# Antibody Fv replacements against a Hyphomicrobiales plasmid stabilization protein

Target, plasmid stabilization protein (possibly one domain of it): MIYYLLPRAEEDIEQIGDYLAERSPPAAARLVEAFHEKWLRLTHFPHLGIEREDIMPGIQHVVVADYVALYRVTEEGIEIVRVFHGHRHITAGHL

Starting Fv, numbered sequentially along each chain: VH: EVQLQQSGPELVKPGASVKISCKASGYTKKSYGVNWVKQSHGKSLEWIGNIYPESGKTSYNQKFKGKATLTVDKSSTTAYMELRSLTSEDSAVYYCTRRGPLIYFIHYWGQGTTLTVSS VL: DIVMTQSHKFMSTSVGDRVSITCKASQDINGLLAWYQQKPGQSPKLLIYSAFMRHTGVPDRFTGSGSGTDFTFTISSVQAEDLAVYYCQQREDDPQTFGGGTKLEIK

Predicted starting complex, target first:
Amino acid sequence: MIYYLLPRAEEDIEQIGDYLAERSPPAAARLVEAFHEKWLRLTHFPHLGIEREDIMPGIQHVVVADYVALYRVTEEGIEIVRVFHGHRHITAGHL
Amino acid sequence: EVQLQQSGPELVKPGASVKISCKASGYTKKSYGVNWVKQSHGKSLEWIGNIYPESGKTSYNQKFKGKATLTVDKSSTTAYMELRSLTSEDSAVYYCTRRGPLIYFIHYWGQGTTLTVSS
Amino acid sequence: DIVMTQSHKFMSTSVGDRVSITCKASQDINGLLAWYQQKPGQSPKLLIYSAFMRHTGVPDRFTGSGSGTDFTFTISSVQAEDLAVYYCQQREDDPQTFGGGTKLEIK
Repeated sequence: MIYYLLPRAEEDIEQIGDYLAERSPPAAARLVEAFHEKWLRLTHFPHLGIEREDIMPGIQHVVVADYVALYRVTEEGIEIVRVFHGHRHITAGHL
Repeated sequence: EVQLQQSGPELVKPGASVKISCKASGYTKKSYGVNWVKQSHGKSLEWIGNIYPESGKTSYNQKFKGKATLTVDKSSTTAYMELRSLTSEDSAVYYCTRRGPLIYFIHYWGQGTTLTVSS
Repeated sequence: DIVMTQSHKFMSTSVGDRVSITCKASQDINGLLAWYQQKPGQSPKLLIYSAFMRHTGVPDRFTGSGSGTDFTFTISSVQAEDLAVYYCQQREDDPQTFGGGTKLEIK
């Protein structure tokens, strides 16, 4: 099983990383590594996350640091849909 | 596709100064720092410093403080490195570099600028 | 400064062989290590970052591993085009520092 990020998820992570990197490039690198480690773990345990049917059928979330990553399990693998700051109220329109 | 184009080779006398340019083409962000790296014959790669094009903020390897000055022309997005008080020890290939999306390591490398300091 | 040590300056191998290049950091770098390939007359190219992450387009025969202070770059089946110098690099702390390089020669 593989993982892949939708373009919007890549943009989300890049925006987070860019903000952090201006202050601490090593901290930005570690955060992105933590995301990748979580994605890899999801490829072994696809249903590790919490179901978010309140947002959309088939959507689950996991937490990495102060962030919430929305994903779903597809025939091709783990699809990372979006990444938000953990206190944000998430709705279907955000997807 | 990001490409970094550096100015051409330099042959200079000891005591002179030189200014090397680095211009990005293709997609890049002003939030990405421009790093400079020295590669001497028979020695490894050495990180010189970093400059952020938008803010002009710099950071330097202590070994290169007073030797290298990093600047940027915000209007053209061209980065510059000036090397002063040149000696034969400054003869090397110099690279400008940038990171890519989601990669916080040196990723894009310019073609290199060969500097020869000869009496 | 964090010193990066590649103990072998030269390694000789044959096409199809498995080869491993080592890199040791003078202190823990929290996995923030990259591997670069520099072919003759070319700029370095990023192969591996964060110790094990293959950069886009890098063949599967190239892998990275290790943690703490000890890191390994492996080519599972060497090809003729793999003739290059390989550098490790840490970015845990400034100044970013590189290993001395390991030149891979093909018999």

All structures and outcomes here come from computer prediction, and none is measured.

## VH p.Lys29Pro and p.Tyr104Thr

Q: Are VH p.Lys29Pro and p.Tyr104Thr predicted to make the binder less effective?

A: Yes, far less effective than the parent, meaning the best design so far. Lys29 in CDR-H1 forms salt bridges with target Glu14 and Asp18, while Tyr104 in CDR-H3 rests against target Gly17, Ala21, Ala28, Ala29 and Val32. The candidate has no reliable docking position. Losing either the charge or the ring could explain this.

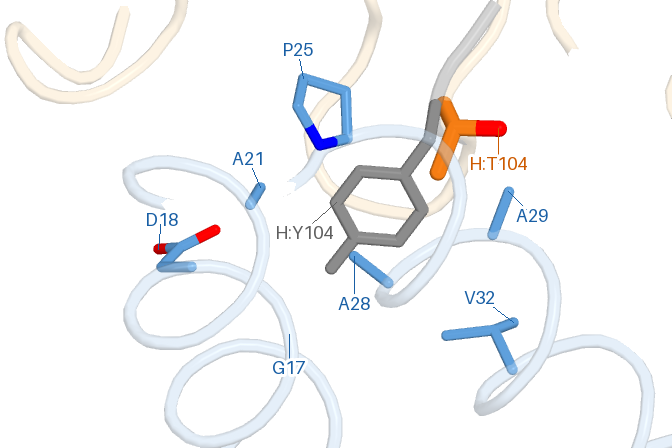
VH p.Tyr104Thr overlaid on the parent's pose near target Gly17, Ala21 and Val32, with the old side chain gray, the new one orange and target residues blue. Here and below, any dashes link polar atoms that lie close in one sampled model; only those that persist from model to model count as bonds in the text.

## VH p.Lys57Asn and p.Tyr104Arg

Q: Where does VH p.Lys57Asn with p.Tyr104Arg stand relative to the parent in predicted binding?

A: Far behind. Lys57 in CDR-H2 only grazes target Glu22. Arginine at VH 104 would bring charge to a nonpolar patch, a plausible mismatch, but the placement is uncertain and neither replacement is tested alone.

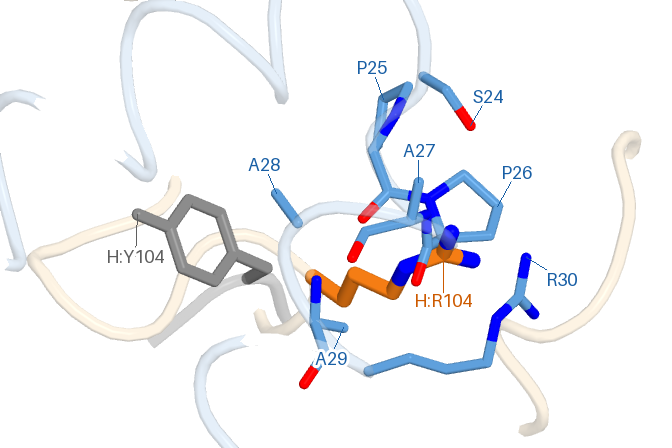
VH p.Tyr104Arg overlaid on the parent's pose near target Pro25, Ala28 and Ala29.

## VH p.Tyr52Lys and p.Leu102Arg

Q: How should VH p.Tyr52Lys with p.Leu102Arg rank against the parent in modelled binding?

A: Far below. Tyr52 in CDR-H2 hydrogen-bonds to the backbone of target Ala21, and Leu102 in CDR-H3 lies against target Ile13 and Glu14. No dependable complex emerges. Although this helix is acidic, flexible cations may be poor substitutes for close-fitting neutral side chains.

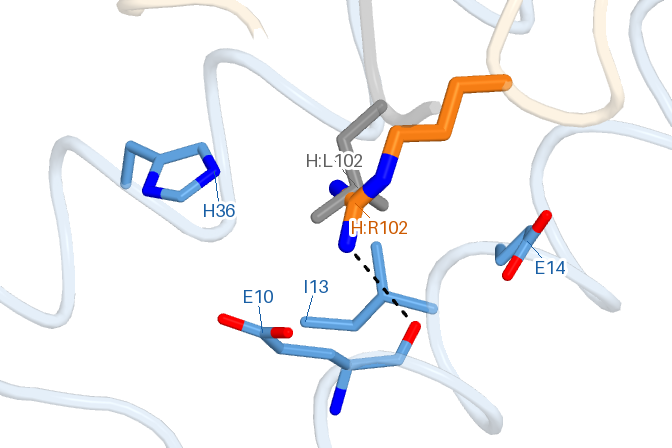
VH p.Leu102Arg with target Glu10, Ile13, Glu14 and His36.

## VL p.Arg91Tyr

Q: Is it true, as my colleague thinks, that VL p.Arg91Tyr is predicted to bind more poorly than the parent?

A: Yes, that is the prediction. Arg91 in CDR-L3 leans on target Pro25, and with tyrosine the docking becomes uncertain. Aromatic rings often pack well on proline, so the old contact does not readily explain the loss.

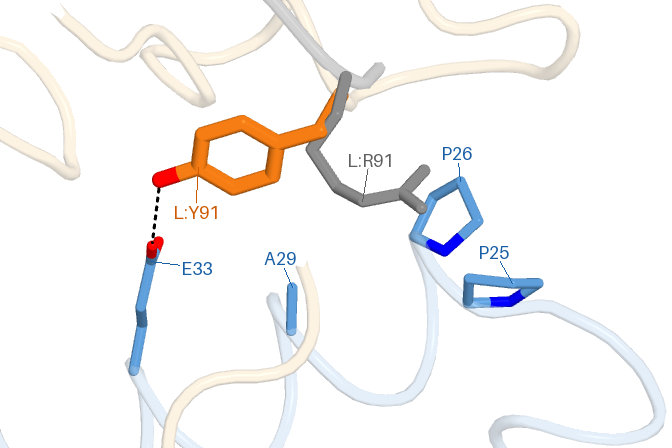
VL p.Arg91Tyr with target Pro25, Pro26 and Ala29.

## VH p.Tyr104Asn and VL p.Glu92Lys

Q: How does VH p.Tyr104Asn with VL p.Glu92Lys stack up against the parent on predicted binding?

A: Far behind, with no settled pose. Asparagine offers little surface to the target's nonpolar patch. In CDR-L3, lysine reverses the charge of Glu92, which pairs with target Arg30. Either change could be costly.

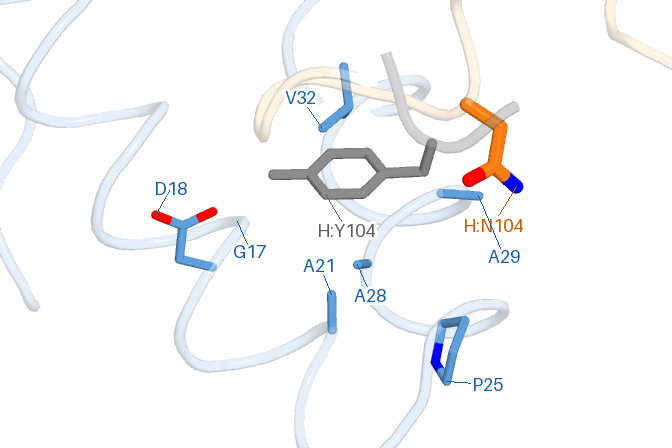
VH p.Tyr104Asn with target Gly17, Ala21, Ala28 and Val32.

## VH p.Ser31Gly and p.Pro101Tyr

Q: Do VH p.Ser31Gly and p.Pro101Tyr reduce the binder's predicted effectiveness?

A: Yes, greatly. Ser31 in CDR-H1 just brushes target Asp18, as Pro101 in CDR-H3 does target Glu14. Such light contacts do not explain why the candidate lacks a trustworthy pose. Adding glycine and removing proline might both loosen the loops.

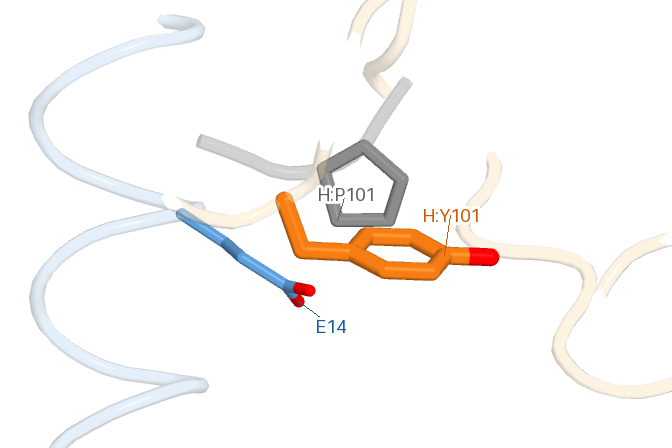
VH p.Pro101Tyr with target Glu14.

## VH p.Tyr104Asn and VL p.Tyr49Ala

Q: Where does the prediction place VH p.Tyr104Asn with VL p.Tyr49Ala relative to the parent?

A: Far behind, with an uncertain binding position. VL Tyr49 is a framework residue without lasting target contact. Suspicion falls on the lost packing of VH Tyr104, although VL Tyr49 could support neighboring loops.

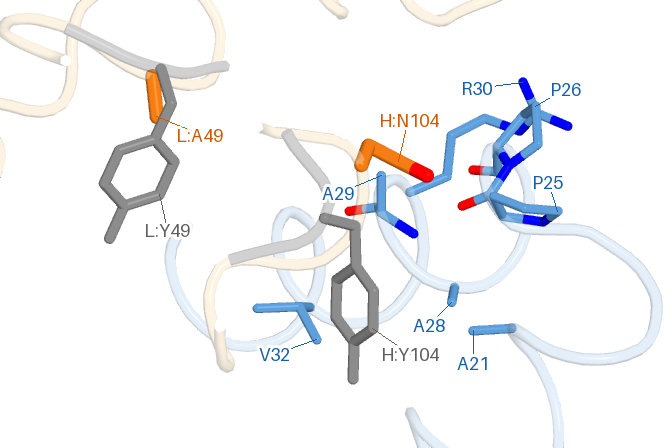
VH p.Tyr104Asn and VL p.Tyr49Ala overlaid on the parent's pose, with target Ala21, Ala29 and Val32.

## VH p.Tyr52Lys and p.Tyr104Lys

Q: How does VH p.Tyr52Lys with p.Tyr104Lys rank against the parent in computed binding?

A: Far below, and its docking is unresolved. Both tyrosines contact target Ala21. Lysines there would probably pay a price for shedding water against a largely nonpolar surface, though their separate effects are unknown.

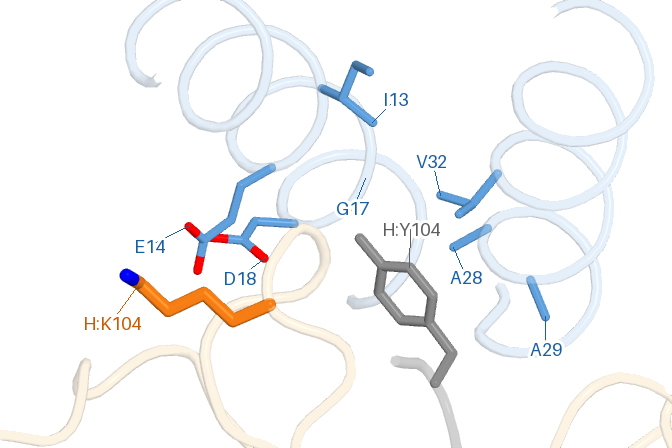
VH p.Tyr104Lys overlaid on the parent's pose near target Glu14, Gly17 and Val32.

## VH p.Tyr52Trp

Q: My colleague expects VH p.Tyr52Trp to bind more poorly than the parent. Does the prediction agree?

A: No, it is predicted to bind more strongly and becomes the parent. Tyrosine's hydrogen bond to the backbone of target Ala21 gives way to tryptophan packing against target Ala21 and Glu22. Elsewhere, target Glu14 gains a salt bridge from VH Arg99 and a backbone hydrogen bond with VH Leu102. The broader ring appears to seat the heavy chain better along the helix.

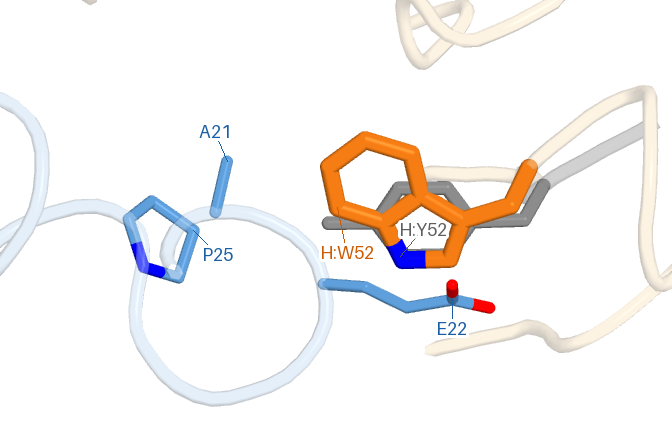
VH p.Tyr52Trp with target Ala21, Glu22 and Pro25.

## VH p.Ser31Pro and VL p.Arg91Asn

Q: How does VH p.Ser31Pro with VL p.Arg91Asn compare with the parent on modelled binding?

A: It falls far behind and has no convincing pose. In this parent, VH Ser31 hydrogen-bonds to target Asp18, which proline cannot do. Asparagine at VL 91 may also be too short to reach target Pro25.

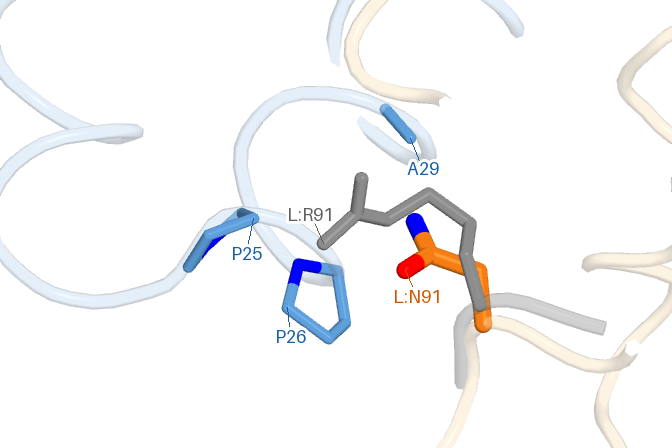
VL p.Arg91Asn with target Pro25, Pro26 and Ala29.

## VH p.Ser55Ile and p.Tyr104Trp

Q: Are VH p.Ser55Ile and p.Tyr104Trp expected to make the binder less effective?

A: Yes, far less, with no reliable placement. Isoleucine removes the hydroxyl through which Ser55 in CDR-H2 bonds to target Glu22. Tryptophan keeps VH 104 aromatic but may be too bulky. The pairing leaves the cause open.

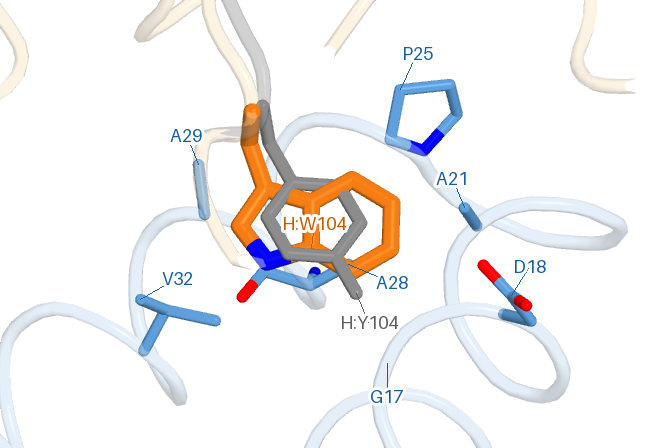
VH p.Tyr104Trp with target Gly17, Ala21, Ala28 and Val32.

## VH p.Lys29Ser

Q: Where does VH p.Lys29Ser stand relative to the parent in predicted binding?

A: Far behind. Lys29 now forms salt bridges with target Glu11 and Glu14, whereas the serine candidate cannot be placed with confidence. This single replacement suggests that the acidic face needs a long, positively charged partner here.

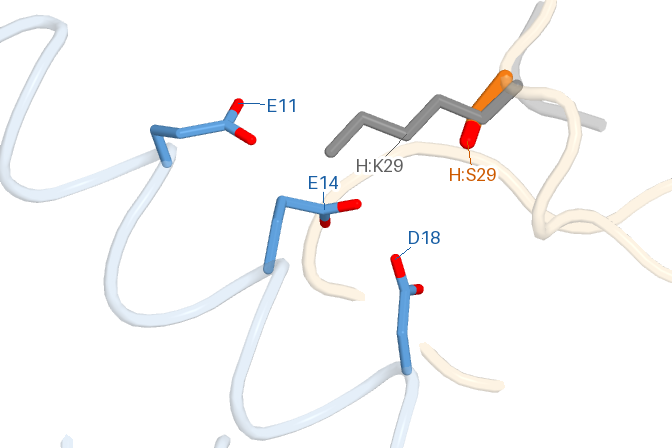
VH p.Lys29Ser overlaid on the parent's pose near target Glu11, Glu14 and Asp18.

## VH p.Tyr104Leu

Q: How should VH p.Tyr104Leu rank against the parent in modelled binding?

A: Far below, with doubtful docking. Leucine is hydrophobic, yet that is apparently not enough. Target Gly17 and the nearby alanines have little side-chain bulk, probably leaving a shallow hollow that a flat ring fills better than a branched chain.

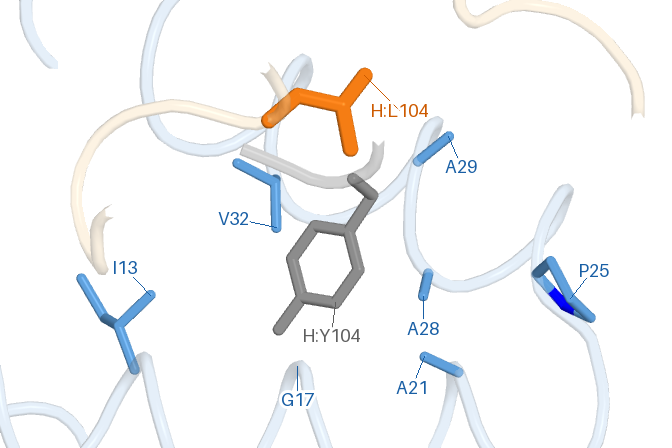
VH p.Tyr104Leu with target Gly17, Ala21, Ala29 and Val32.

## VH p.Tyr104Ser

Q: Is my colleague right that VH p.Tyr104Ser is predicted to bind more poorly than the parent?

A: Yes, far more poorly, and no firm pose emerges. Serine keeps a hydroxyl but cannot span the patch from target Gly17 to Val32. Together with leucine, it points to the importance of tyrosine's size and shape.

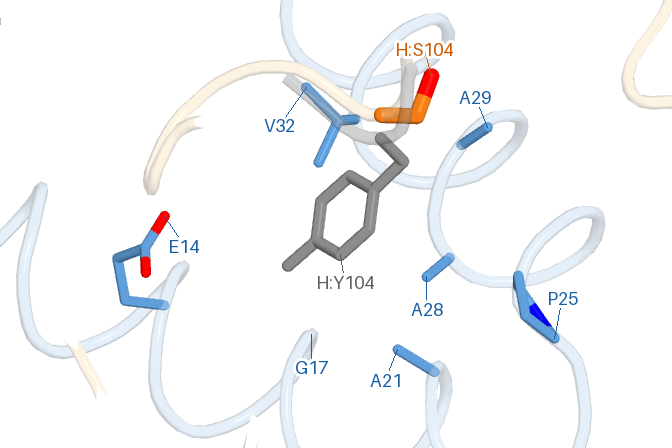
VH p.Tyr104Ser overlaid on the parent's pose near target Gly17, Ala21 and Val32.

## VH p.Lys29Arg

Q: How does VH p.Lys29Arg stack up against the parent on predicted binding?

A: Ahead, so it becomes the parent, retaining VH Trp52. Lysine bridges target Glu11 and Glu14. Arginine bridges target Glu11 and Asp18 while lying against Glu14. Its longer reach and broad charged tip seem to suit acids spread over successive helical turns.

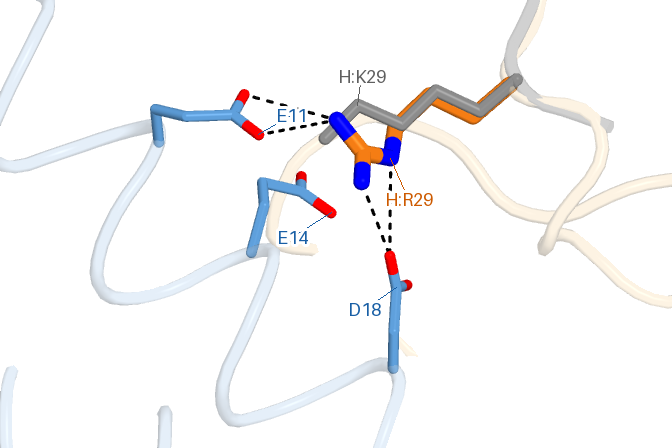
VH p.Lys29Arg with target Glu11, Glu14 and Asp18.

## VL p.Asn30Arg and p.Glu92Tyr

Q: Do VL p.Asn30Arg and p.Glu92Tyr make the binder less effective in the prediction?

A: No, more effective, and both carry forward. VL Asn30 in CDR-L1 scarcely meets target Arg30, whereas the new arginine hydrogen-bonds to that residue's backbone. VL 92 trades its salt bridge with target Arg30 for packing and a backbone hydrogen bond, so that charge pair appears dispensable in this combination.

Other contacts shift too. VL Leu32 moves from target Pro26 to Glu33, VL Phe52 meets target Leu40, and VH Leu102 gains a backbone hydrogen bond with target His36. VL Ser50 and Met53 lose their packing on target Glu33 and His36, respectively. Neither replacement can take sole credit.

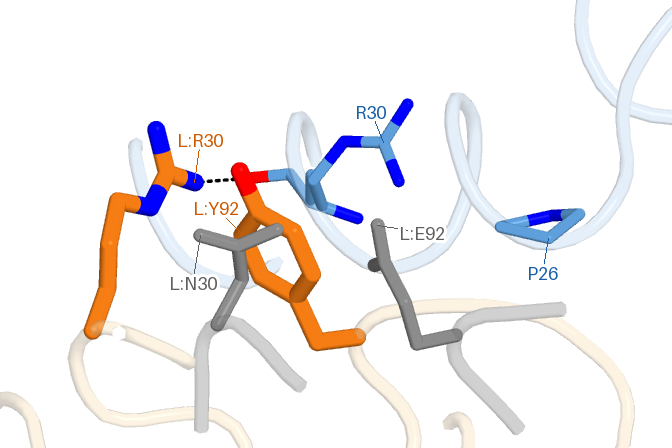
VL p.Glu92Tyr and p.Asn30Arg with target Pro26 and Arg30.

## VH p.Ser31Asn and p.Pro101Arg

Q: Where does VH p.Ser31Asn with p.Pro101Arg stand relative to the parent in computed binding?

A: Ahead, and both are kept. Asn31 preserves serine's hydrogen bond to target Asp18. Pro101 only skims target Glu10 and Glu14, but Arg101 forms salt bridges with target Glu10 and Glu11 and rests on Glu14. VH Trp52 also picks up packing on target Glu22 and VL Arg30 pairs with target Glu37, while the bond between VH Leu102 and target His36 disappears. Better charge matching is a plausible reason, though the replacements are not separated.

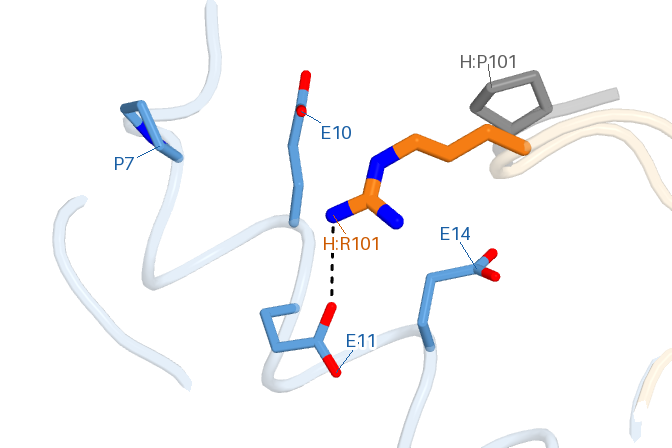
VH p.Pro101Arg with target Pro7, Glu10, Glu11 and Glu14.

## The resulting design

The best design combines VH p.Lys29Arg, p.Ser31Asn, p.Tyr52Trp and p.Pro101Arg with VL p.Asn30Arg and p.Glu92Tyr. It is predicted to bind far better than the starting Fv, with a confidently modelled interface.

Its sequence is: VH: EVQLQQSGPELVKPGASVKISCKASGYTRKNYGVNWVKQSHGKSLEWIGNIWPESGKTSYNQKFKGKATLTVDKSSTTAYMELRSLTSEDSAVYYCTRRGRLIYFIHYWGQGTTLTVSS VL: DIVMTQSHKFMSTSVGDRVSITCKASQDIRGLLAWYQQKPGQSPKLLIYSAFMRHTGVPDRFTGSGSGTDFTFTISSVQAEDLAVYYCQQRYDDPQTFGGGTKLEIK

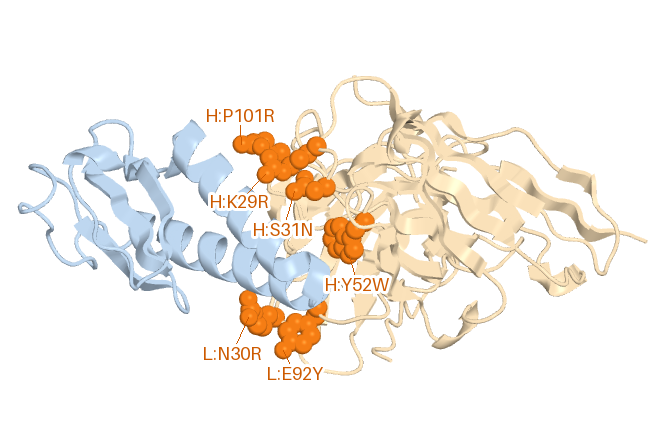
The whole final complex, with the target pale blue, the binder pale orange and side chains that differ from the start as orange spheres.

## What this target wants

The predictions favor long, positively charged side chains facing the target's acidic stripe of Glu10, Glu11, Glu14 and Asp18. Arginines at VH 29, 99 and 101 fill that role, supported by hydrogen bonds from VH Asn31 and Tyr32 and packing from VH Leu102.

The target's nonpolar surface favors well-fitted rings. Keep tyrosine at VH 104, finally modelled against target Ala28, Ala29 and Val32. Tryptophan at VH 52 suits target Ala21 and Glu22, with VH Ser55 supplying a hydrogen bond to the latter.

In the light chain, the predictions favor VL Arg30 and Tyr92 together around target Arg30, with the binder's arginine also reaching target Glu37. They favor retaining VL Arg91, which ends up against target Pro26 and Ala29.

The clearest things to avoid are serine at VH 29, leucine or serine at VH 104, and tyrosine at VL 91, each of which weakens predicted binding on its own. Positive charge at VH 52, 102 or 104 or at VL 92 also looks unfavorable, although that evidence comes only from paired replacements.